Interviewer: This site on EzrA, the septation ring formation regulator, is a helical surface with hydrophobic side chains flanked by charges of both signs. How does a minibinder cover the greasy part while satisfying the charges?

The target is: MYDDEVRAREQLKEIQEFLKQCKNKMRTYKLPVITDNYFVQLSEANEAIEEVKKELDKKPIVINVLNTRVDTARDLVLKLYNTTNEMVRMAQCAEIAIVYGNRYRGYDEVDAGLDDARGKFFAGDYKKSLDLAIRTISLVDEDITKKLFNNEGY

The starting binder is: SSKELKKLKKLIEEQVEDFLKKNKGKMDDETRREVKRMFVRFTGFIDLALDDDGDDYYQFYNLAREALRKLLRFMSEVERRR

Modelled complex:
């Protein structure tokens, strides 16, 4: 129907703006490595948006297919958004933990563990970087998660 | 945004598609996935460059150029197999 097509065009516009916001977030943080998973999901989101545009150009438009394409595009942009947020969050938490842990440098085990955590960080493995940093600091500082992250998780 | 970057993406997409068809017998599934992964890194850096109004355009464009060189080298290496 005409109203369904107008609604889908409005939804497409909103999805494209949301994708732009997701890409802006990745650019702002300037992480040392952008993961392959991010690029795969970005490609999938872009492809889904193109499928919506193609369906809108058909004569006739099949409304059920159009709605499915819009839902797929929305879901893939949301998935990319969640991946972006998780990557940024892990990187920020890893940096905080490593910087905090520097106060315990001078012990061989702490130096080795923090150096390893920094290596993972610059390799783009932000989750493992954070895990290594927390584990290392836990050797000498109990309740590190509470002190840095108020037990809310990293 | 640059129309020339969009033309470049389209040309490379066509080359990758032709490469994958022409060289199907020379590749296992892992190699085919690696080519596709390298391609989406290239297009991803182009997309980031196109959406940047400011200081980061050339950074992402140069990363895209590096990703493209790696992709083309890898495809050439695959073509020389057997």
């Amino acid at each position: 129907m005409y109203d369904d097509e107008v609604r889908a065009r409005e939804q497409l516009k909103e999805i494209q703006e949301f994708l732009k916001q997701c890409k802006n977030k990745m650019r702002t943080y300037k992480l040392p490595v952008i993961t392959d998973n991010y690029f795969v999901q970005l490609s999938e989101a872009n492809e889904a948006i193109e499928e919506v545009k193609k369906e809108l150009d058909k004569k006739p438009i099949v409304i059920n297919v159009l709605n499915t394409r819009v839902d797929t595009a929305r879901d893939l942009v949301l998935k990319l958004y969640n991946t972006t947020n998780e990557m940024v969050r892990m990187a920020q938490c890893a940096e905080i933990a490593i910087v905090y842990g520097n106060r315990y440098r001078g012990y061989d085990e702490v130096d080795a563990g923090l150096d390893d955590a920094r290596g993972k960080f610059f390799a783009g493995d932000y989750k493992k970087s954070l895990d290594l940093a927390i584990r290392t600091i836990s050797l000498v500082d109990e309740d590190i998660t509470k002190k840095l992250f108020n037990n809310e998780g990293y | 945004s640059s129309k020339e970057l969009k033309k470049l993406k389209k040309l490379i997409e066509e080359q990758v598609e032709d490469f994958l068809k022409k060289n199907k017998g020379k590749m296992d599934d892992e190699t085919r996935r690696e080519v596709k992964r390298m391609f989406v890194r290239f297009t991803g850096f182009i997309d980031l460059a196109l959406d940047d109004d400011g200081d980061d355009y050339y950074q992402f464009y140069n990363l895209a150029r590096e990703a493209l060189r790696k992709l083309l080298r890898f495809m050439s290496e695959v073509e020389r197999r057997r």

Designer: It starts mainly with its second helix. Binder Val40 and Phe45 rest on target Phe39, binder Arg37 and Arg41 pair with target Asp36, and binder Asp51 pairs with target Lys23. These structures and all binding effects are computed, not measured, and may be mistaken.

Interviewer: What happens when the binder takes leucine 48 to glutamate and phenylalanine 60 to isoleucine?

Designer: The pair is predicted to destabilize the complex. Binder Leu48 lies against target Lys23, and binder Phe60 against target Arg27. Their packing on these long side chains may suffer, but the variant cannot be placed reliably.

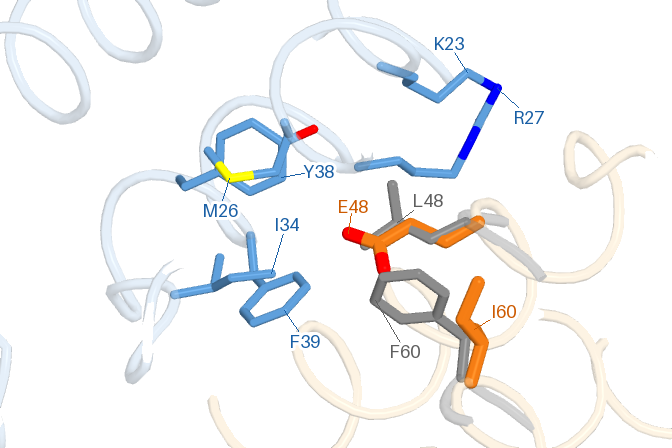
Leucine 48 to glutamate and phenylalanine 60 to isoleucine are overlaid on the earlier pose near target Lys23 and Arg27, with old side chains gray, new ones orange and target residues blue. The close-ups each come from a single predicted structure, whose polar contacts are dashed; only those that persist from model to model count as bonds in the text.

Interviewer: And valine 40 to tyrosine, glycine 44 to isoleucine, phenylalanine 45 to tryptophan and aspartate 56 to glutamate?

Designer: Destabilization is predicted, with no dependable pose. Three of these positions face target Phe39 and all grow, so crowding is plausible.

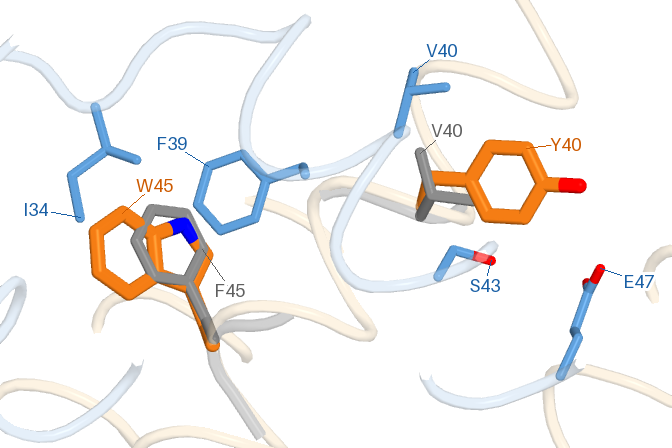
Valine 40 to tyrosine and phenylalanine 45 to tryptophan are overlaid on the earlier pose near target Phe39 and Val40.

Interviewer: What about aspartate 47 to leucine, aspartate 51 to glutamate, aspartate 56 to glutamate and glutamine 59 to arginine?

Designer: These are predicted to stabilize the complex, and all enter the working design. Binder position 47 trades a hydrogen bond to target Asn46 for packing against target Leu42 and Asn46, suggesting that a hydrophobic residue suits this spot. Both glutamates keep their salt bridges, binder Arg59 settles against target Lys30, and binder Asp52 gains a salt bridge to target Arg27. No single mutation can take the credit.

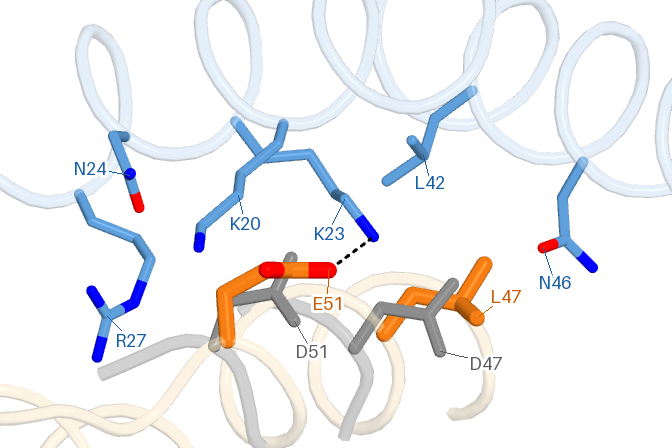
Aspartate 51 to glutamate and aspartate 47 to leucine appear with target Lys23, Arg27, Leu42 and Asn46.

Interviewer: How do glycine 44 to phenylalanine, leucine 48 to glutamine and aspartate 53 to glutamate fare?

Designer: They are predicted to destabilize the complex strongly, leaving its arrangement uncertain. Binder Gly44 skims target Phe39 and Leu42, where a ring may not fit, and glutamine makes the packing residue at binder position 48 polar.

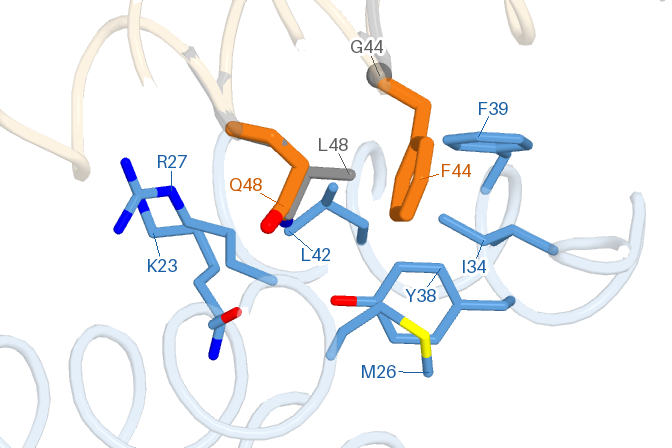
Leucine 48 to glutamine and glycine 44 to phenylalanine are overlaid on the earlier pose near target Phe39 and Leu42.

Interviewer: Phenylalanine 45 to tyrosine, with aspartate 52 to serine?

Designer: A large destabilization is predicted, without a trustworthy pose. Serine cannot keep the salt bridge to target Arg27, and tyrosine adds a hydroxyl to the ring contacting target Phe39. Either could be costly.

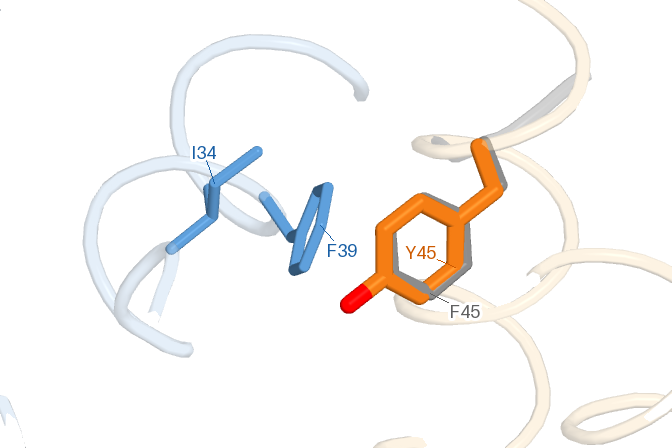
Phenylalanine 45 to tyrosine appears beside target Ile34 and Phe39.

Interviewer: Take arginine 37 to leucine, arginine 41 to glutamate, aspartate 52 to asparagine and arginine 59 to serine.

Designer: That set is predicted to destabilize the complex severely. No clear pose emerges, but it removes the charges that pair with target Asp36 and Arg27, and binder Glu41 may repel that aspartate.

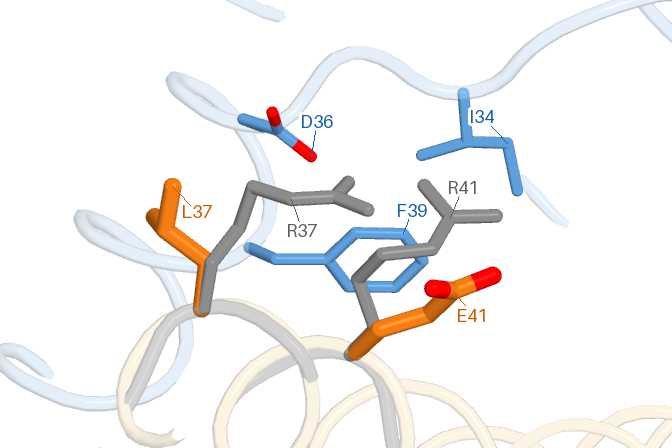
Arginine 41 to glutamate and arginine 37 to leucine are overlaid on the earlier pose near target Asp36.

Interviewer: What does leucine 48 to valine do alone?

Designer: It is predicted to destabilize the complex sharply, and the binder's placement becomes uncertain. Binder Leu48 reaches target Lys23, Arg27 and Leu42. In this pose, the shorter valine probably cannot span them.

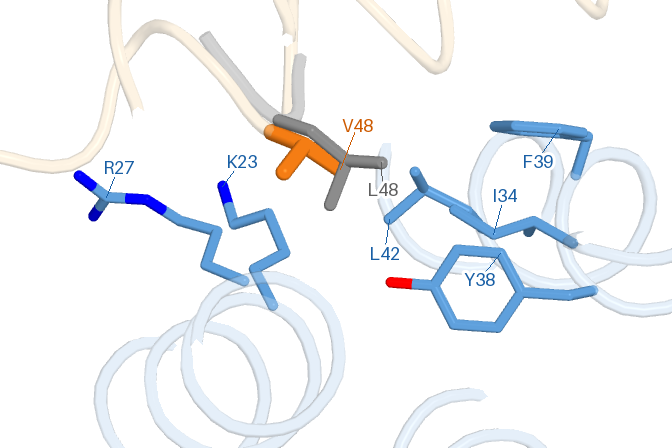
Leucine 48 to valine appears among target Lys23, Arg27 and Leu42.

Interviewer: And arginine 37 to valine with arginine 41 to aspartate?

Designer: Heavy destabilization is predicted, again with no reliable pose. Target Asp36 loses both positive partners and is offered an acid, which suggests that it needs positive charge nearby.

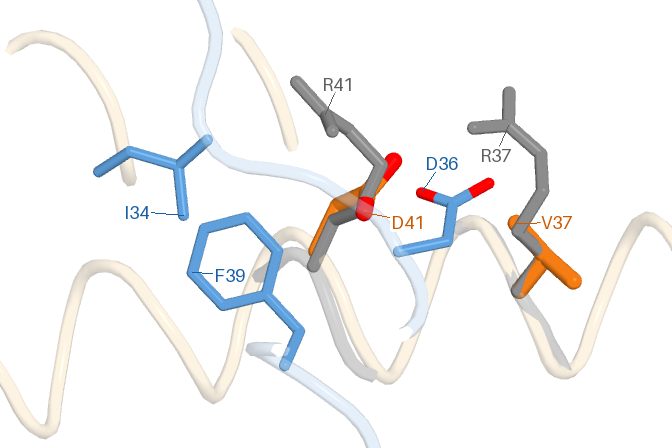
Arginine 41 to aspartate and arginine 37 to valine are overlaid on the earlier pose near target Asp36.

Interviewer: What follows from phenylalanine 39 to tyrosine and glutamate 51 to aspartate in the binder?

Designer: They are predicted to stabilize the complex and are kept. Binder Tyr39 has no lasting target contact, and binder Asp51 loses the salt bridge to target Lys23, although binder Leu47 gains a backbone hydrogen bond to that lysine. The contacts do not readily explain the gain.

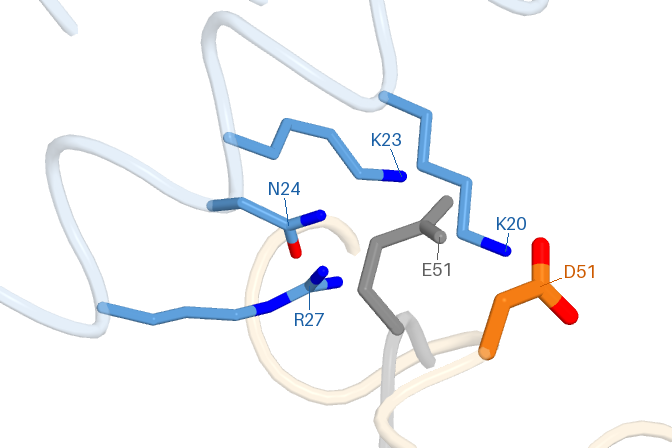
Glutamate 51 to aspartate appears near target Lys23 and Arg27.

Interviewer: Phenylalanine 45 to methionine and arginine 59 to lysine?

Designer: This trial is predicted to destabilize the complex. Methionine still meets target Phe39, but lysine loses the arginine's glancing contacts. Binder Arg41 also loses its hydrogen bond to the backbone of target Ile34, perhaps outweighing a new salt bridge from binder Asp53 to target Lys20.

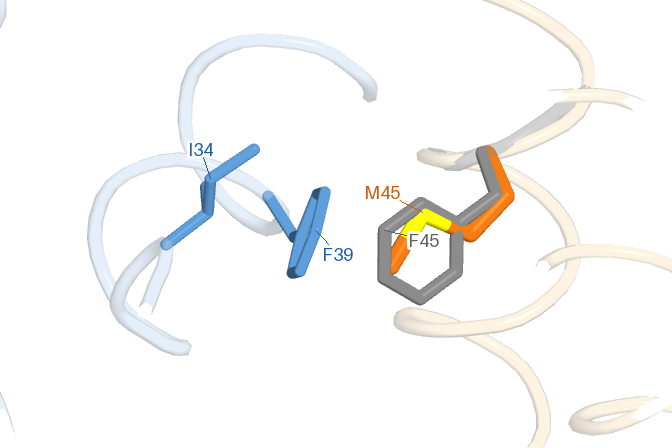
Phenylalanine 45 to methionine appears beside target Ile34 and Phe39.

Interviewer: What about tyrosine 61 to valine?

Designer: Stabilization is predicted, so it joins the working design. Neither side chain, on the third helix, steadily contacts the target. Binder Asp53 gains a salt bridge to target Lys20, so the effect may be indirect.

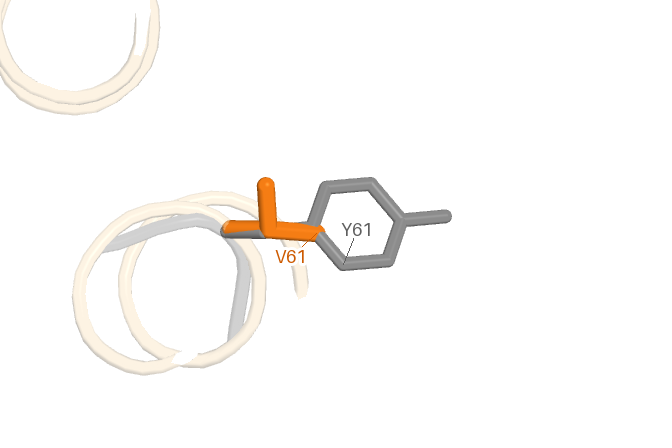
Tyrosine 61 to valine appears with no target residue close enough to draw.

Interviewer: And valine 40 to histidine, arginine 41 to lysine and leucine 48 to valine?

Designer: Together they are predicted to stabilize the complex, and they carry forward. The pose shifts. Binder His40 lies against target Val40, Ser43 and Glu44, hydrogen bonding to the serine as valine's side chain cannot. Binder Lys41 keeps the salt bridge to target Asp36, while binder Val48 and Phe60 now meet target Phe39. Backbone hydrogen bonds to target Lys23 and Arg27 are lost. The shift may explain why valine, harmful alone at binder position 48, is accommodated here.

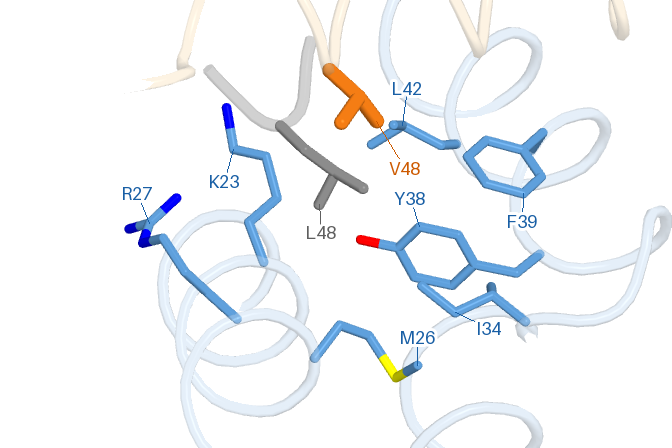
Leucine 48 to valine appears among target Lys23, Tyr38, Phe39 and Leu42.

Interviewer: What if lysine 41 goes back to arginine?

Designer: Predicted stability is essentially unchanged, so lysine stays. Both pair with target Asp36, suggesting that the charge matters more than its carrier.

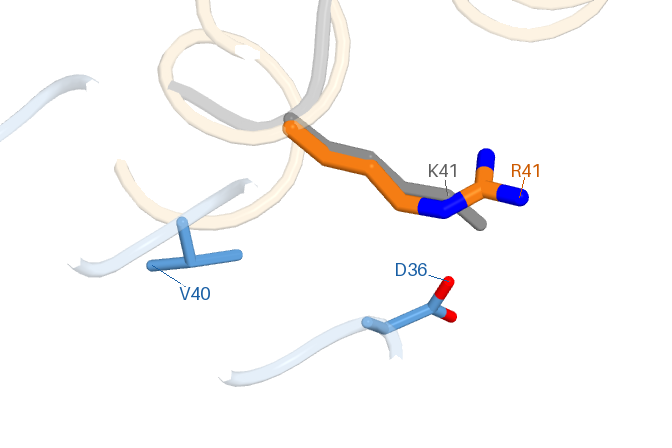
Lysine 41 to arginine appears beside target Asp36 and Val40.

Interviewer: Consider lysine 9 to methionine, histidine 40 to glutamate, phenylalanine 45 to methionine and leucine 47 to valine.

Designer: They are predicted to destabilize the complex greatly. Binder Glu40 keeps the hydrogen bond to target Ser43 but sits near the like charge of target Glu47. Binder Val47 reaches target Leu42 but loses target Asn46. Repulsion and reduced packing may both contribute.

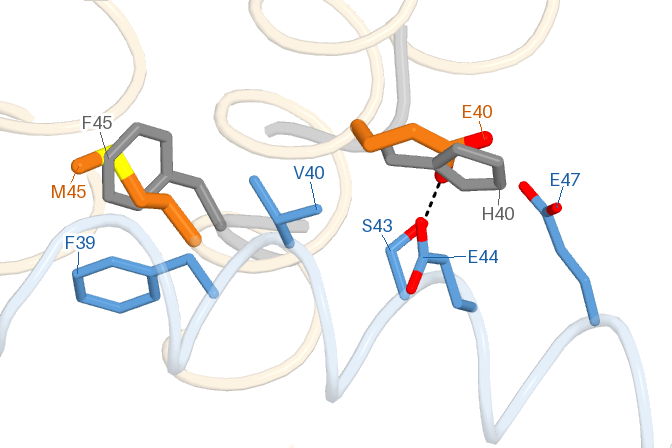
Histidine 40 to glutamate and phenylalanine 45 to methionine appear with target Phe39, Ser43 and Glu47.

Interviewer: How about leucine 11 to arginine, glutamine 15 to glutamate, phenylalanine 45 to methionine and aspartate 52 to asparagine?

Designer: This combination is predicted to stabilize the complex and becomes the working design. Binder positions 11 and 15 make no persistent target contact, binder Met45 stays on target Phe39, and binder Asn52 grazes target Arg27. The gain may come from the third helix, where binder Arg59 now hydrogen bonds to the backbone of target Pro32 and binder Phe60 reaches target Ile34. Methionine also appears in two losing trials, so its own effect is unresolved.

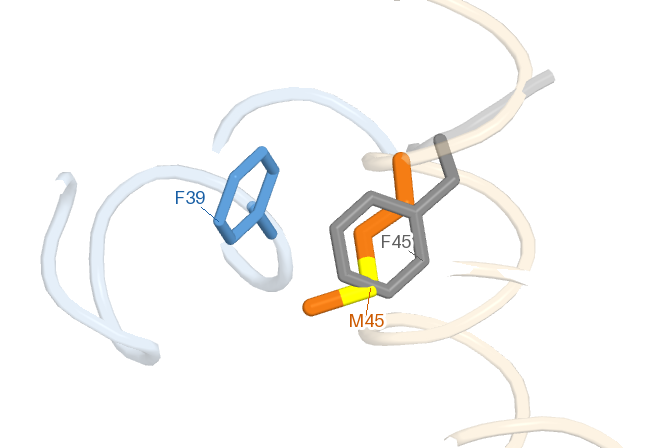
Phenylalanine 45 to methionine appears against target Phe39.

Interviewer: Leucine 47 to phenylalanine, aspartate 51 to leucine, arginine 59 to threonine and phenylalanine 60 to leucine?

Designer: The prediction is a large destabilization. Binder Asp51 pairs with target Lys23 again in the working design, and leucine forfeits that bridge. Binder Thr59 loses the hydrogen bonds to the backbone of target Leu31 and Pro32, and binder Leu60 loses target Ile34. Added contact between binder Phe47 and target Ser43 apparently cannot compensate.

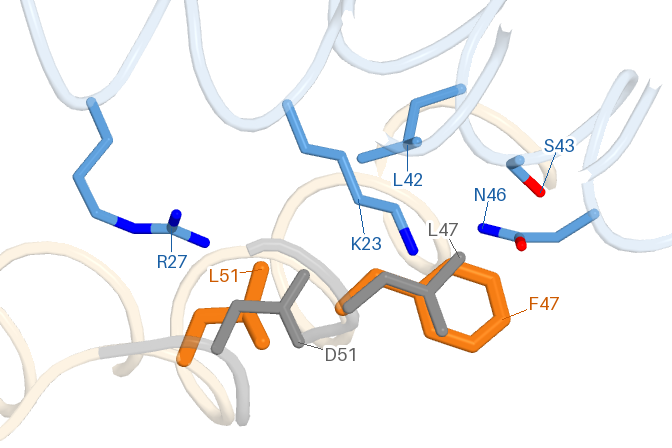
Leucine 47 to phenylalanine and aspartate 51 to leucine appear with target Lys23, Leu42, Ser43 and Asn46.

Interviewer: What of lysine 41 to phenylalanine and glycine 44 to leucine?

Designer: They are predicted to destabilize the complex strongly, with no settled pose. The lysine's salt bridge to target Asp36 becomes impossible, and leucine may crowd target Phe39, Leu42 and Ser43.

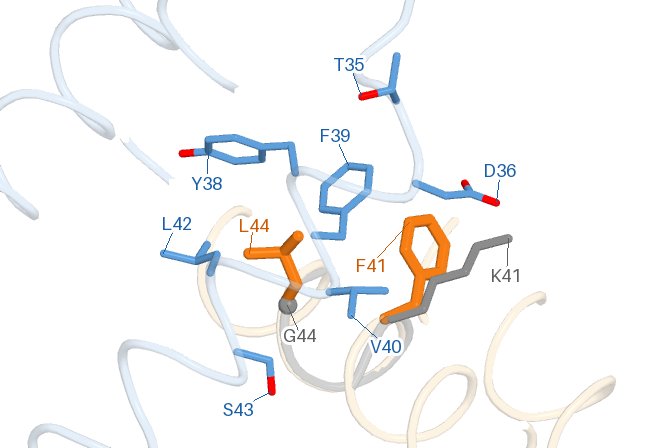
Glycine 44 to leucine and lysine 41 to phenylalanine are overlaid on the earlier pose near target Asp36, Phe39 and Leu42.

Interviewer: And methionine 45 to tryptophan, leucine 47 to histidine, valine 48 to leucine and leucine 63 to valine?

Designer: Severe destabilization is predicted, and the binder cannot be positioned with confidence. Two residues on target Phe39 grow, and a polar ring replaces the leucine on target Leu42, possibly spoiling the fit.

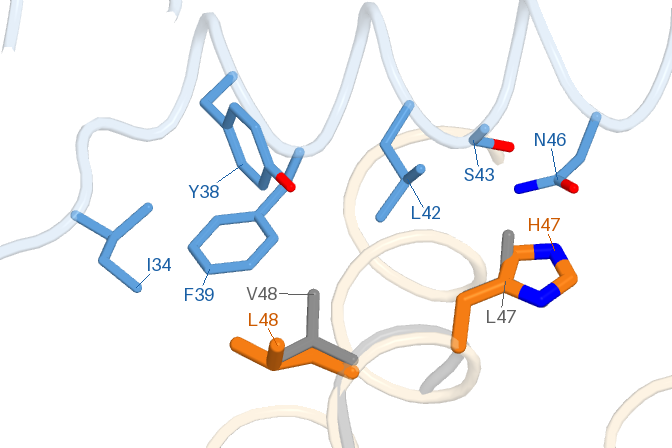
Leucine 47 to histidine and valine 48 to leucine appear with target Phe39, Leu42 and Asn46.

Interviewer: Which design comes out best overall?

Designer: The working design that gains Arg11, Glu15, Met45 and Asn52, whose complex is predicted to be far more stable than the starting one, with a confidently modelled interface.

Its sequence is: SSKELKKLKKRIEEEVEDFLKKNKGKMDDETRREVKRMYHKFTGMILVALDNDGDEYYRFVNLAREALRKLLRFMSEVERRR

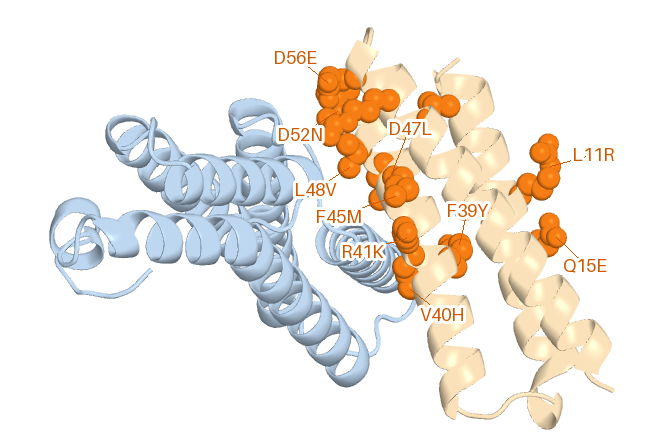
The whole final complex has the target pale blue, the binder pale orange and side chains that differ from the start as orange spheres.

Interviewer: So what does this target want from a binder?

Designer: The predictions favor a hydrophobic center: binder Met45, Val48 and Phe60 around target Phe39, and binder Leu47 on target Leu42 and Asn46. Around it they favor matched polar partners: lysine or arginine at binder position 41 for target Asp36, binder His40 for target Ser43, binder Asp51 for target Lys23, and binder Arg59 for the backbone of target Leu31 and Pro32.

They disfavor acids facing target Asp36 or Glu47, bulk in place of binder Gly44, larger rings at binder position 45 and polar residues at binder position 48, though all of this rests on combined mutations. The hydrophobic side chain favored at binder position 48 appears to depend on the pose, so it is best chosen together with its neighbors.